Engineer: The target is a bacterial transporter, with this sequence: MVDPEDKTASAEAPATPSTVTRSPSGDPLHGVTLAMIVERLHEAYGWDELARMVPVRCFQFDPSVQSSLKFLRRTPWARAKVEALYRDLVTT

The starting binder is a nanobody of 116 residues: QLQLVESGGGLVQAGGSMRLSCAASGSISDLSMGWHRQAPGKQRELVAAIGRVATEYDDSVKGRFTISRDNTKNTVYLQMNSLKVEDTAVYYCARIRFDKSSYSYWGQGTQVTVSS

Modelled complex:
């Protein structure tokens, strides 16, 4: 039970881990860290609604920004969903 | 410090049902809680977890076990149906913290013995 979500983890940081890749200035993720994304989503929706929107362990069980970062860095599909949700939040 | 006391275990025939209870000394409404079990000679394993909006189960118990809680009584339950000899273990209730090292103090637990 504990391990199913960890089987998919191969997460990377939102900026490419190579040293120099940057998003264009028109990209809503430009200059925004994964931590900022999670903090802002938590402020906008709360953990309960965030867990319903993106049903992953890091939002479902004892959520915090720190635990979410650990999970999302390992779990590219979950990170992609979180980033897409943030893009929706900031473009409405 | 949250105190947890397990009860409801005993002897049951395979195919039978049993409900475990976990009484907490304080509020559990904002906590993630779970049931673990430890069979003789085996590592303690998480069986079921319940958060504010979600539940999770080990594959070996899905469809047979149901975790629930009553926040007004500060109590977590584990309904166990279609019990198998393999479910024989001491069952423990604990707070679940997936992102931290496990420093949970385990109580005596409650013994579940499933006879064939």
């Amino acid at each position: 039970m504990v391990d199913p979500e960890d089987k998919t983890a191969s997460a990377e940081a939102p900026a490419t881990p190579s040293t120099v890749t940057r998003s264009p200035s028109g990209d809503p993720l430009h200059g925004v860290t994964l931590a900022m994304i999670v903090e802002r989503l938590h402020e906008a929706y709360g953990w309960d609604e965030l867990a319903r929107m993106v049903p992953v362990r890091c939002f479902q069980f004892d959520p915090s920004v720190q635990s979410s970062l650990k999970f999302l860095r390992r779990t590219p599909w979950a990170r992609a969903k979180v980033e897409a949700l943030y893009r929706d939040l900031v473009t409405t | 410090q949250l105190q947890l006391v397990e009860s409801g275990g005993g002897l049951v025939q395979a195919g039978g049902s049993m409900r475990l209870s976990c009484a907490a000394s304080g509020s559990i409404s904002d906590l993630s809680m779970g049931w673990h079990r430890q069979a003789p000679g085996k590592q303690r394993e998480l069986v079921a977890a319940i958060g504010r909006v979600a539940t999770e189960y080990d594959d070996s118990v899905k469809g047979r076990f149901t975790i629930s809680r009553d926040n007004t009584k500060n109590t977590v339950y584990l309904q166990m149906n279609s019990l198998k000899v393999e479910d024989t273990a001491v069952y423990y209730c604990a707070r679940i913290r997936f992102d931290k090292s496990s420093y949970s103090y385990w109580g005596q637990g409650t013994q579940v013995t499933v006879s064939s």

How does it sit on the target?

Analyst: All structures and binding effects here are computed from a model of the interface, not measured. Numbering runs sequentially along each chain, without an antibody scheme.

The binder's Ser32 in CDR1, Ala49 and Glu56 in CDR2, and Phe98 in CDR3 gather around Phe61, in a target loop. Glu56 also forms a salt bridge with target Arg57, which Phe98 touches. Target Asp62 makes a salt bridge with binder Arg95 and, through its backbone, a hydrogen bond with Ser32. Binder Arg52 and Val53 lie against target Asp48, the arginine pairing with its charge. Binder Ala54 meets target Gln60, and binder Asp99 meets target Ser67.

Engineer: What does mutating the binder's glutamate 56 to isoleucine do?

Analyst: Predicted binding is much weaker. Glutamate pairs with target Arg57 while resting on Phe61. Isoleucine offers hydrocarbon but no charge, so losing the salt bridge is a likely cause, though the variant has no reliable pose to inspect.

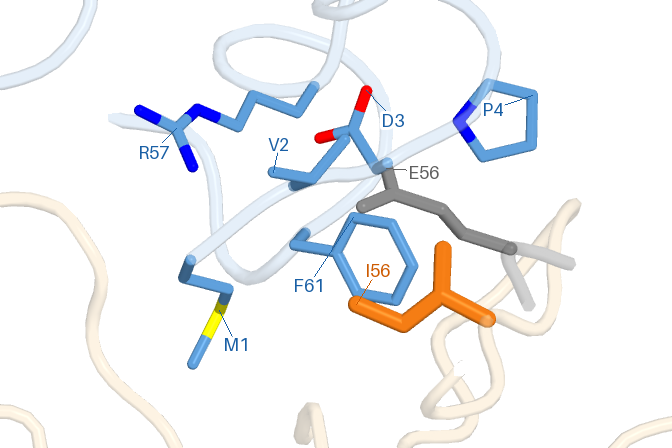
Glutamate 56 to isoleucine, with the old side chain gray, the new one orange, and target residues including Arg57 and Phe61 blue. Here and below, any dashes link polar atoms that lie close in one sampled model; the discussion ignores those that don't recur across predictions.

Engineer: How about serine 32 to isoleucine with glutamate 56 to tyrosine?

Analyst: The pair is predicted to be strongly deleterious, and the binder cannot be placed with confidence. Both original residues touch target Phe61. Larger replacements may crowd it, and they remove the serine's hydroxyl and the glutamate's charge.

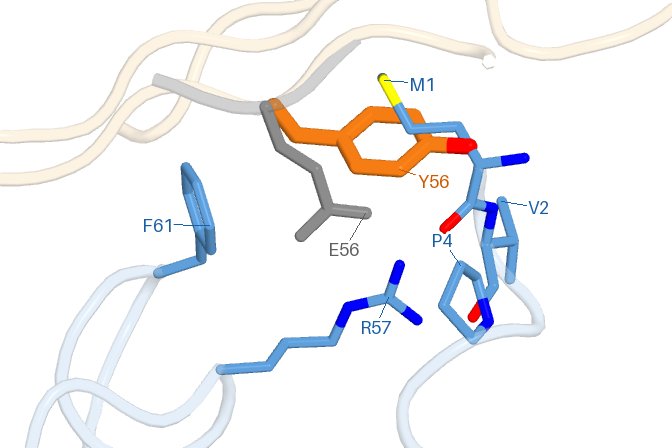
Glutamate 56 to tyrosine, overlaid on the earlier pose near target Arg57 and Phe61.

Engineer: And tyrosine 57 to proline in the binder?

Analyst: Binding is predicted to be far weaker. This tyrosine has no consistent target contact, and the variant's pose is uncertain, so contacts don't explain it. Proline restricts the backbone and lacks an amide hydrogen, which could distort the strand carrying binder Glu56.

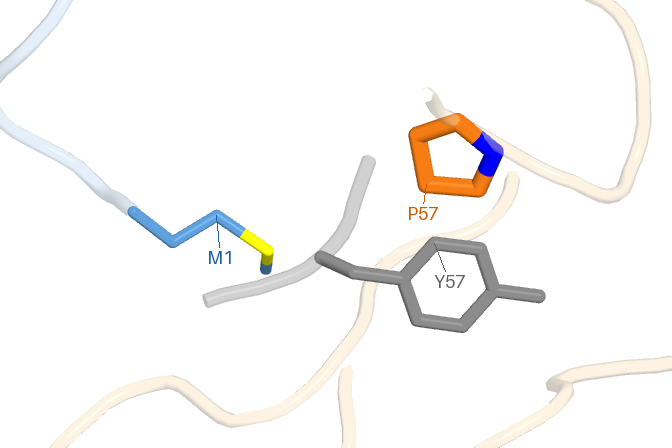
Tyrosine 57 to proline, overlaid on the earlier pose with target Met1.

Engineer: What happens with aspartate 99 to arginine?

Analyst: It is predicted to be highly deleterious. Aspartate sits against target Ser67, while the arginine variant finds no dependable placement. The target has Arg57, Lys70 and Arg74 in this region, so a long, positive side chain may be repelled.

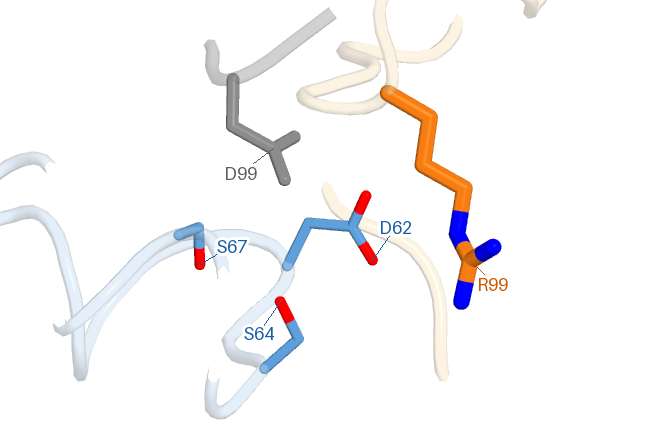
Aspartate 99 to arginine, overlaid on the earlier pose near target Asp62, Ser64 and Ser67.

Engineer: What about the binder's tyrosine 57 to leucine?

Analyst: That is predicted to be neutral, and the starting design remains the baseline. Neither residue keeps a contact with the target. The aromatic ring seems dispensable, which supports a backbone explanation for the proline result.

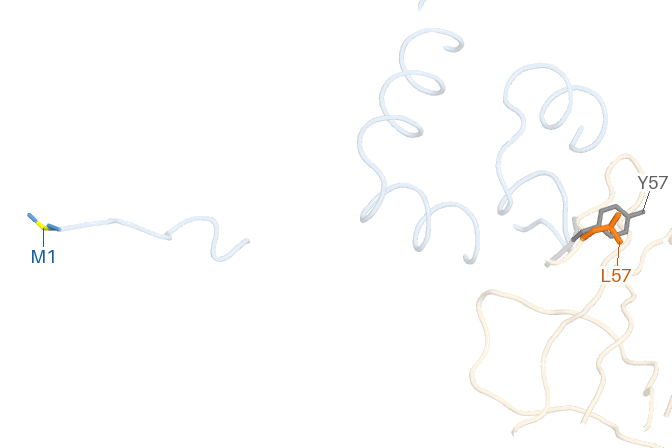
Tyrosine 57 to leucine, shown with target Met1.

Engineer: And glutamate 56 to tyrosine on its own?

Analyst: Predicted binding is weaker, with no trustworthy pose. Like isoleucine, tyrosine cannot replace the salt bridge to target Arg57. The drop is smaller than when serine 32 to isoleucine accompanies it, suggesting that mutation has its own cost.

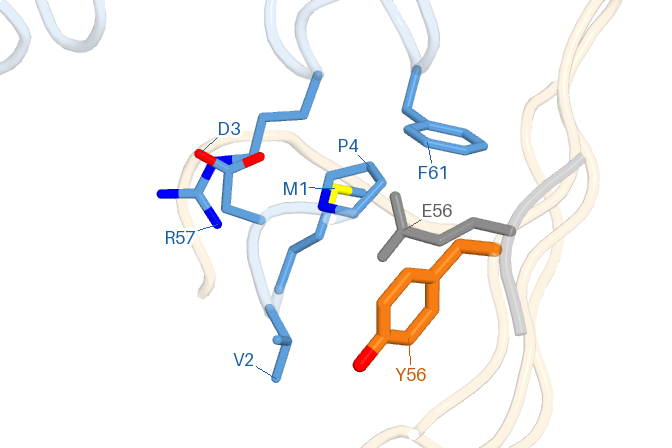
Glutamate 56 to tyrosine, near target Arg57 and Phe61.

Engineer: Suppose we combine serine 32 to leucine with glutamate 56 to aspartate.

Analyst: Predicted binding becomes much weaker, and the placement is unreliable. Aspartate keeps the charge but may be too short to reach target Arg57. Leucine adds bulk where serine fits beside target Phe61 and the Asp62 backbone. Either mutation could be responsible.

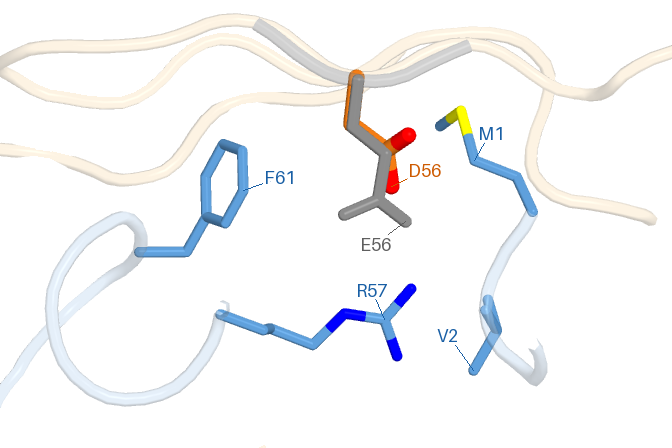
Glutamate 56 to aspartate, overlaid on the earlier pose beside target Arg57 and Phe61.

Engineer: How about isoleucine 96 to valine with phenylalanine 98 to tyrosine?

Analyst: Predicted binding is stronger, and this variant becomes the baseline. Binder residue 96 only grazes target Asp62 in either form. Where Phe98 lies against target Arg57 and Phe61, Tyr98 contacts Arg57, Cys58, Ser67 and Phe71, and makes a backbone-to-backbone hydrogen bond with Phe61. A ring with a polar tip plausibly suits that mixed surface, although this variant doesn't separate the mutations.

The pose also shifts. Binder Tyr103 gains a hydrogen bond to target Asp62, and binder Lys100 comes close to the similarly charged target Arg57.

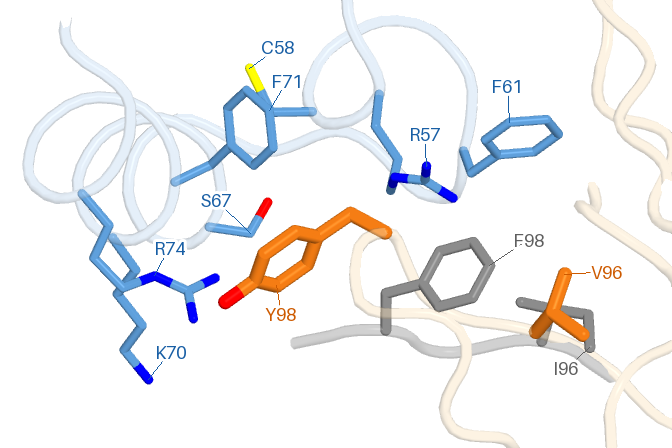
Phenylalanine 98 to tyrosine and isoleucine 96 to valine, with target residues including Arg57, Cys58, Phe61, Ser67 and Phe71.

Engineer: What does lysine 100 to tryptophan do?

Analyst: It is predicted to be beneficial and joins the baseline. Lysine holds a positive charge against target Arg57, whereas tryptophan rests on both Arg57 and Phe61. Its broad, uncharged ring suits arginine and aromatic neighbours. Relieved repulsion and added packing probably outweigh the loss of the backbone hydrogen bond between binder Tyr98 and target Phe61.

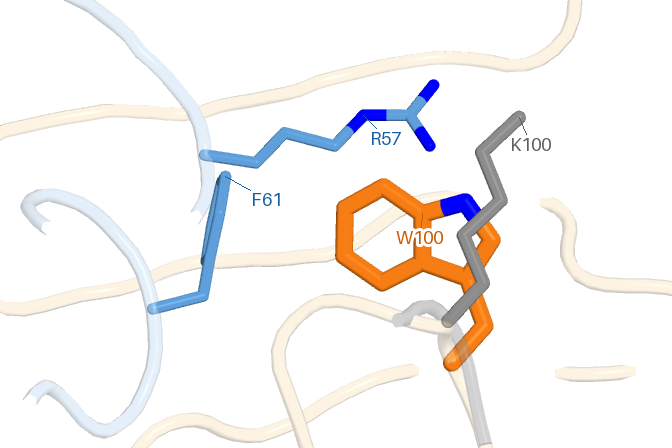
Lysine 100 to tryptophan, beside target Arg57 and Phe61.

Engineer: And serine 32 to threonine together with tyrosine 103 to asparagine?

Analyst: Against the new baseline, predicted binding is far weaker. Threonine preserves the serine's contact with target Phe61 and its bond to the Asp62 backbone, and also leans on Asp62. Asparagine loses the tyrosine's hydrogen bond and packing with Asp62. Meanwhile, binder Ala54 replaces Ala49 against Phe61. The shorter reach at position 103 looks the likelier cause, but it isn't isolated.

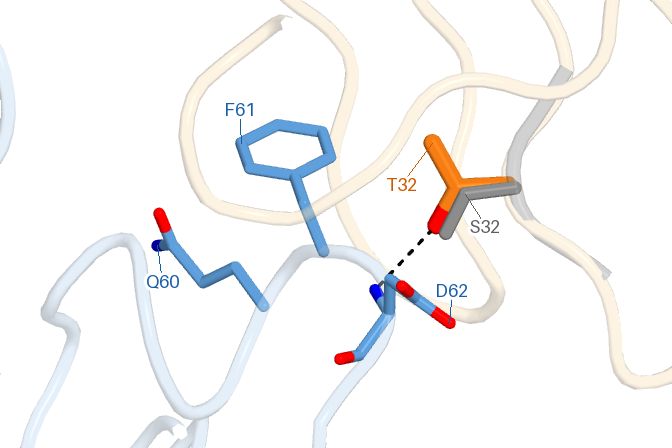
Serine 32 to threonine, with the old binder overlaid on the new pose near target Gln60, Phe61 and Asp62.

Engineer: What about tryptophan 100 to glutamate?

Analyst: That mutation is predicted to be severely deleterious, leaving no credible pose. Glutamate could in principle pair with target Arg57, but it gives up the ring covering Arg57 and Phe61. An opposite charge appears to be no substitute for that packing.

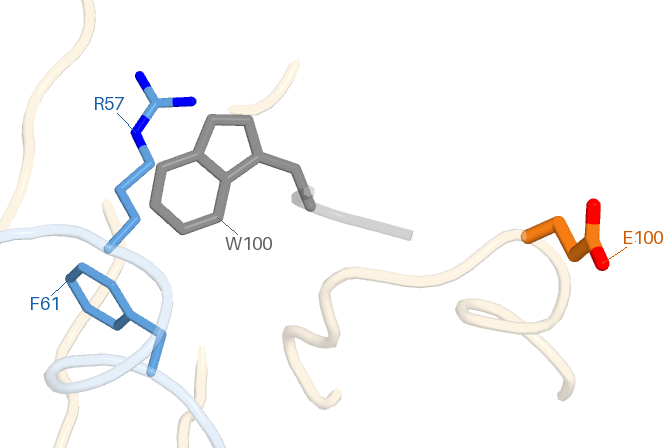
Tryptophan 100 to glutamate, overlaid on the earlier pose with target Arg57 and Phe61.

Engineer: How does valine 53 to aspartate fare with valine 96 to tyrosine?

Analyst: Predicted binding is much weaker, and the binder's position is unresolved. Val53 touches target Asp48, so aspartate would put like charges together. Val96 only brushes target Asp62, and a large ring there might disturb CDR3. Their effects can't be separated.

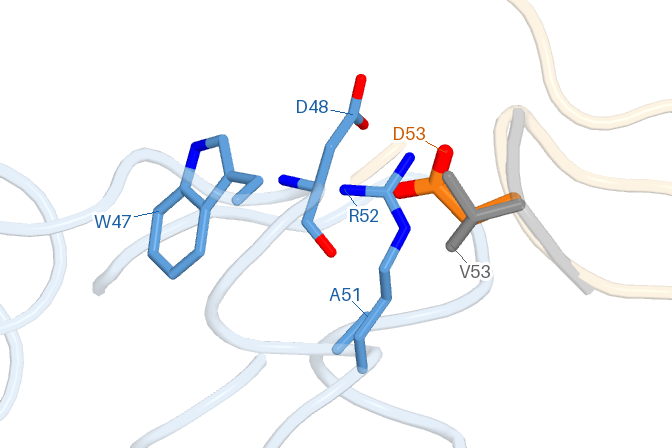
Valine 53 to aspartate, overlaid on the earlier pose near target Trp47, Asp48, Ala51 and Arg52.

Engineer: And serine 32 to phenylalanine with tryptophan 100 to tyrosine?

Analyst: Together they are predicted to be strongly deleterious, with no reliable placement. Phenylalanine may not fit the serine's space beside target Phe61 and Asp62, while tyrosine offers Arg57 and Phe61 less surface than tryptophan. Whether tyrosine alone would be tolerated stays open.

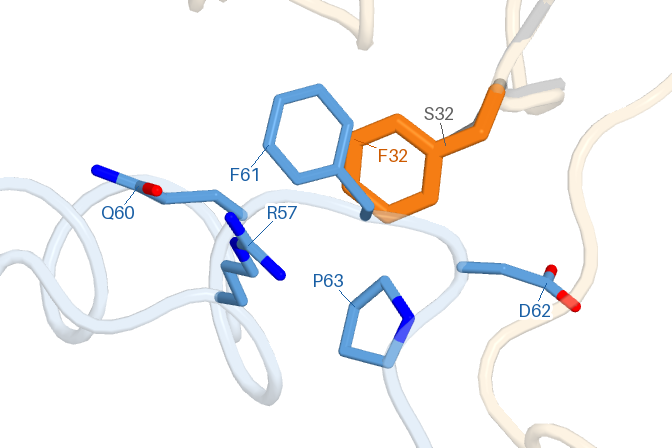
Serine 32 to phenylalanine, overlaid on the earlier pose near target residues including Gln60, Phe61 and Asp62.

Engineer: What of arginine 95 to phenylalanine plus tryptophan 100 to aspartate?

Analyst: Binding is predicted to be far weaker, and the pose is uncertain. One mutation removes the charge that pairs with target Asp62, and the other removes the ring lying on Arg57 and Phe61. The glutamate result at position 100 suggests the second could be enough, without proving it.

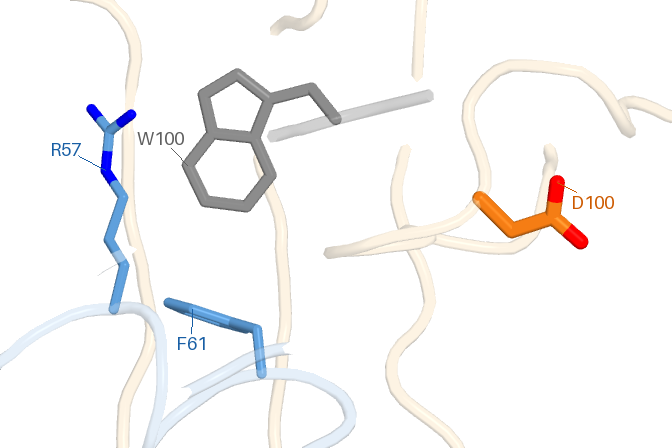
Tryptophan 100 to aspartate, overlaid on the earlier pose beside target Arg57 and Phe61.

Engineer: What does serine 32 to methionine do alone?

Analyst: It makes predicted binding much weaker. Serine touches target Phe61 and hydrogen bonds to the Asp62 backbone, whereas the methionine variant has no convincing pose. This position seems to need a small polar residue, consistent with the paired variants containing isoleucine, leucine or phenylalanine.

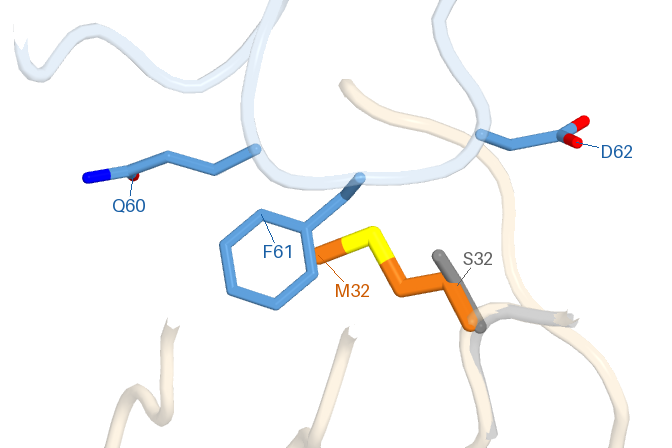
Serine 32 to methionine, overlaid on the earlier pose near target Gln60, Phe61 and Asp62.

Engineer: And tryptophan 100 to isoleucine?

Analyst: It is predicted to be highly deleterious. Isoleucine holds neither of the tryptophan's contacts with target Arg57 and Phe61. Binder Tyr98 also loses target Phe71, and binder Tyr103 lets go of target Asp62. A new salt bridge from binder Arg97 to Asp62 doesn't compensate. Hydrophobicity alone seems insufficient, and the large ring may help position the whole loop.

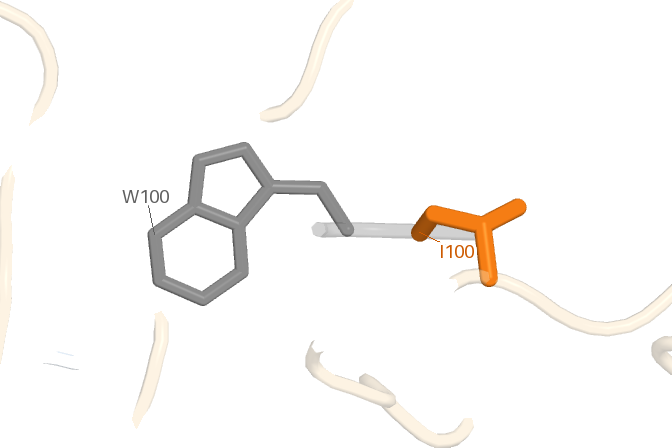
Tryptophan 100 to isoleucine, with the old binder overlaid on the new pose and no target residue close enough to draw.

Engineer: How does alanine 49 to phenylalanine compare with the baseline?

Analyst: Predicted binding is far weaker, with no dependable pose. The alanine's methyl group sits against target Phe61, and a full aromatic ring probably crowds the space that Phe61 occupies.

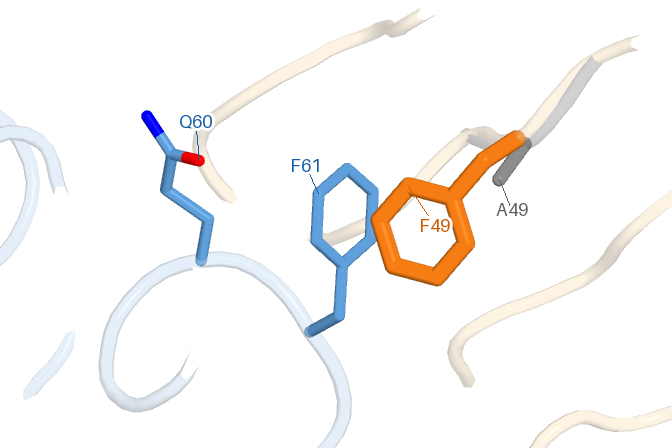
Alanine 49 to phenylalanine, overlaid on the earlier pose near target Gln60 and Phe61.

Engineer: What about valine 96 to isoleucine?

Analyst: Predicted binding is stronger, so the starting residue returns to the baseline. Both side chains only skim target Asp62, but binder Tyr98 gains packing on target Phe61 and a hydrogen bond to target Arg74, while binder Arg95 loses its salt bridge with Asp62. The extra bulk may act indirectly by adjusting CDR3. This also suggests that Tyr98 drives the earlier paired gain, though position 100 has changed since.

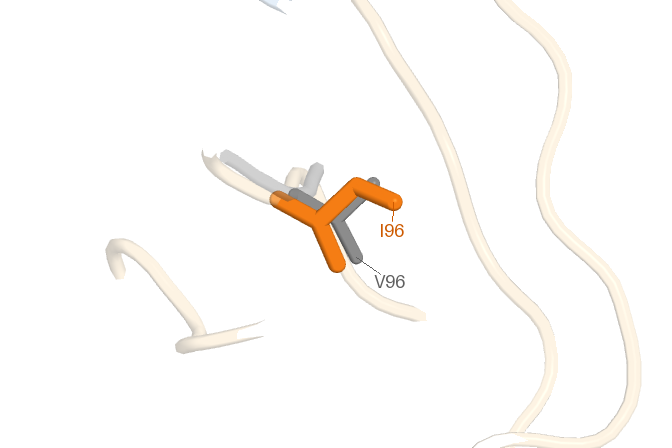
Valine 96 to isoleucine, with no target residue close enough to draw.

Engineer: Which design comes out best?

Analyst: The best carries phenylalanine 98 to tyrosine and lysine 100 to tryptophan, with a confidently modelled interface and much stronger predicted binding than the start: QLQLVESGGGLVQAGGSMRLSCAASGSISDLSMGWHRQAPGKQRELVAAIGRVATEYDDSVKGRFTISRDNTKNTVYLQMNSLKVEDTAVYYCARIRYDWSSYSYWGQGTQVTVSS

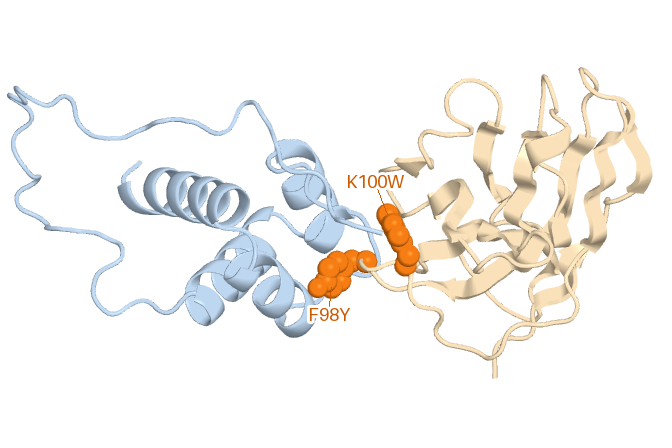
The whole final complex, with the target pale blue, the binder pale orange, and the side chains that differ from the start as orange spheres.

Engineer: What does this target want from a binder?

Analyst: The predictions favor surrounding target Phe61 and Arg57 with the binder's small polar Ser32, small Ala49, negatively charged Glu56, and the broad rings of Tyr98 and Trp100. Binder Tyr98 also bonds to target Arg74, and Tyr103 to target Asp62, with Ile96 apparently supporting the loop. Binder Arg52 and Val53 cover target Asp48.

The predictions disfavor bulk at binder positions 32 and 49, uncharged replacements at 56, proline at 57, arginine at 99, and charged or aliphatic residues at 100.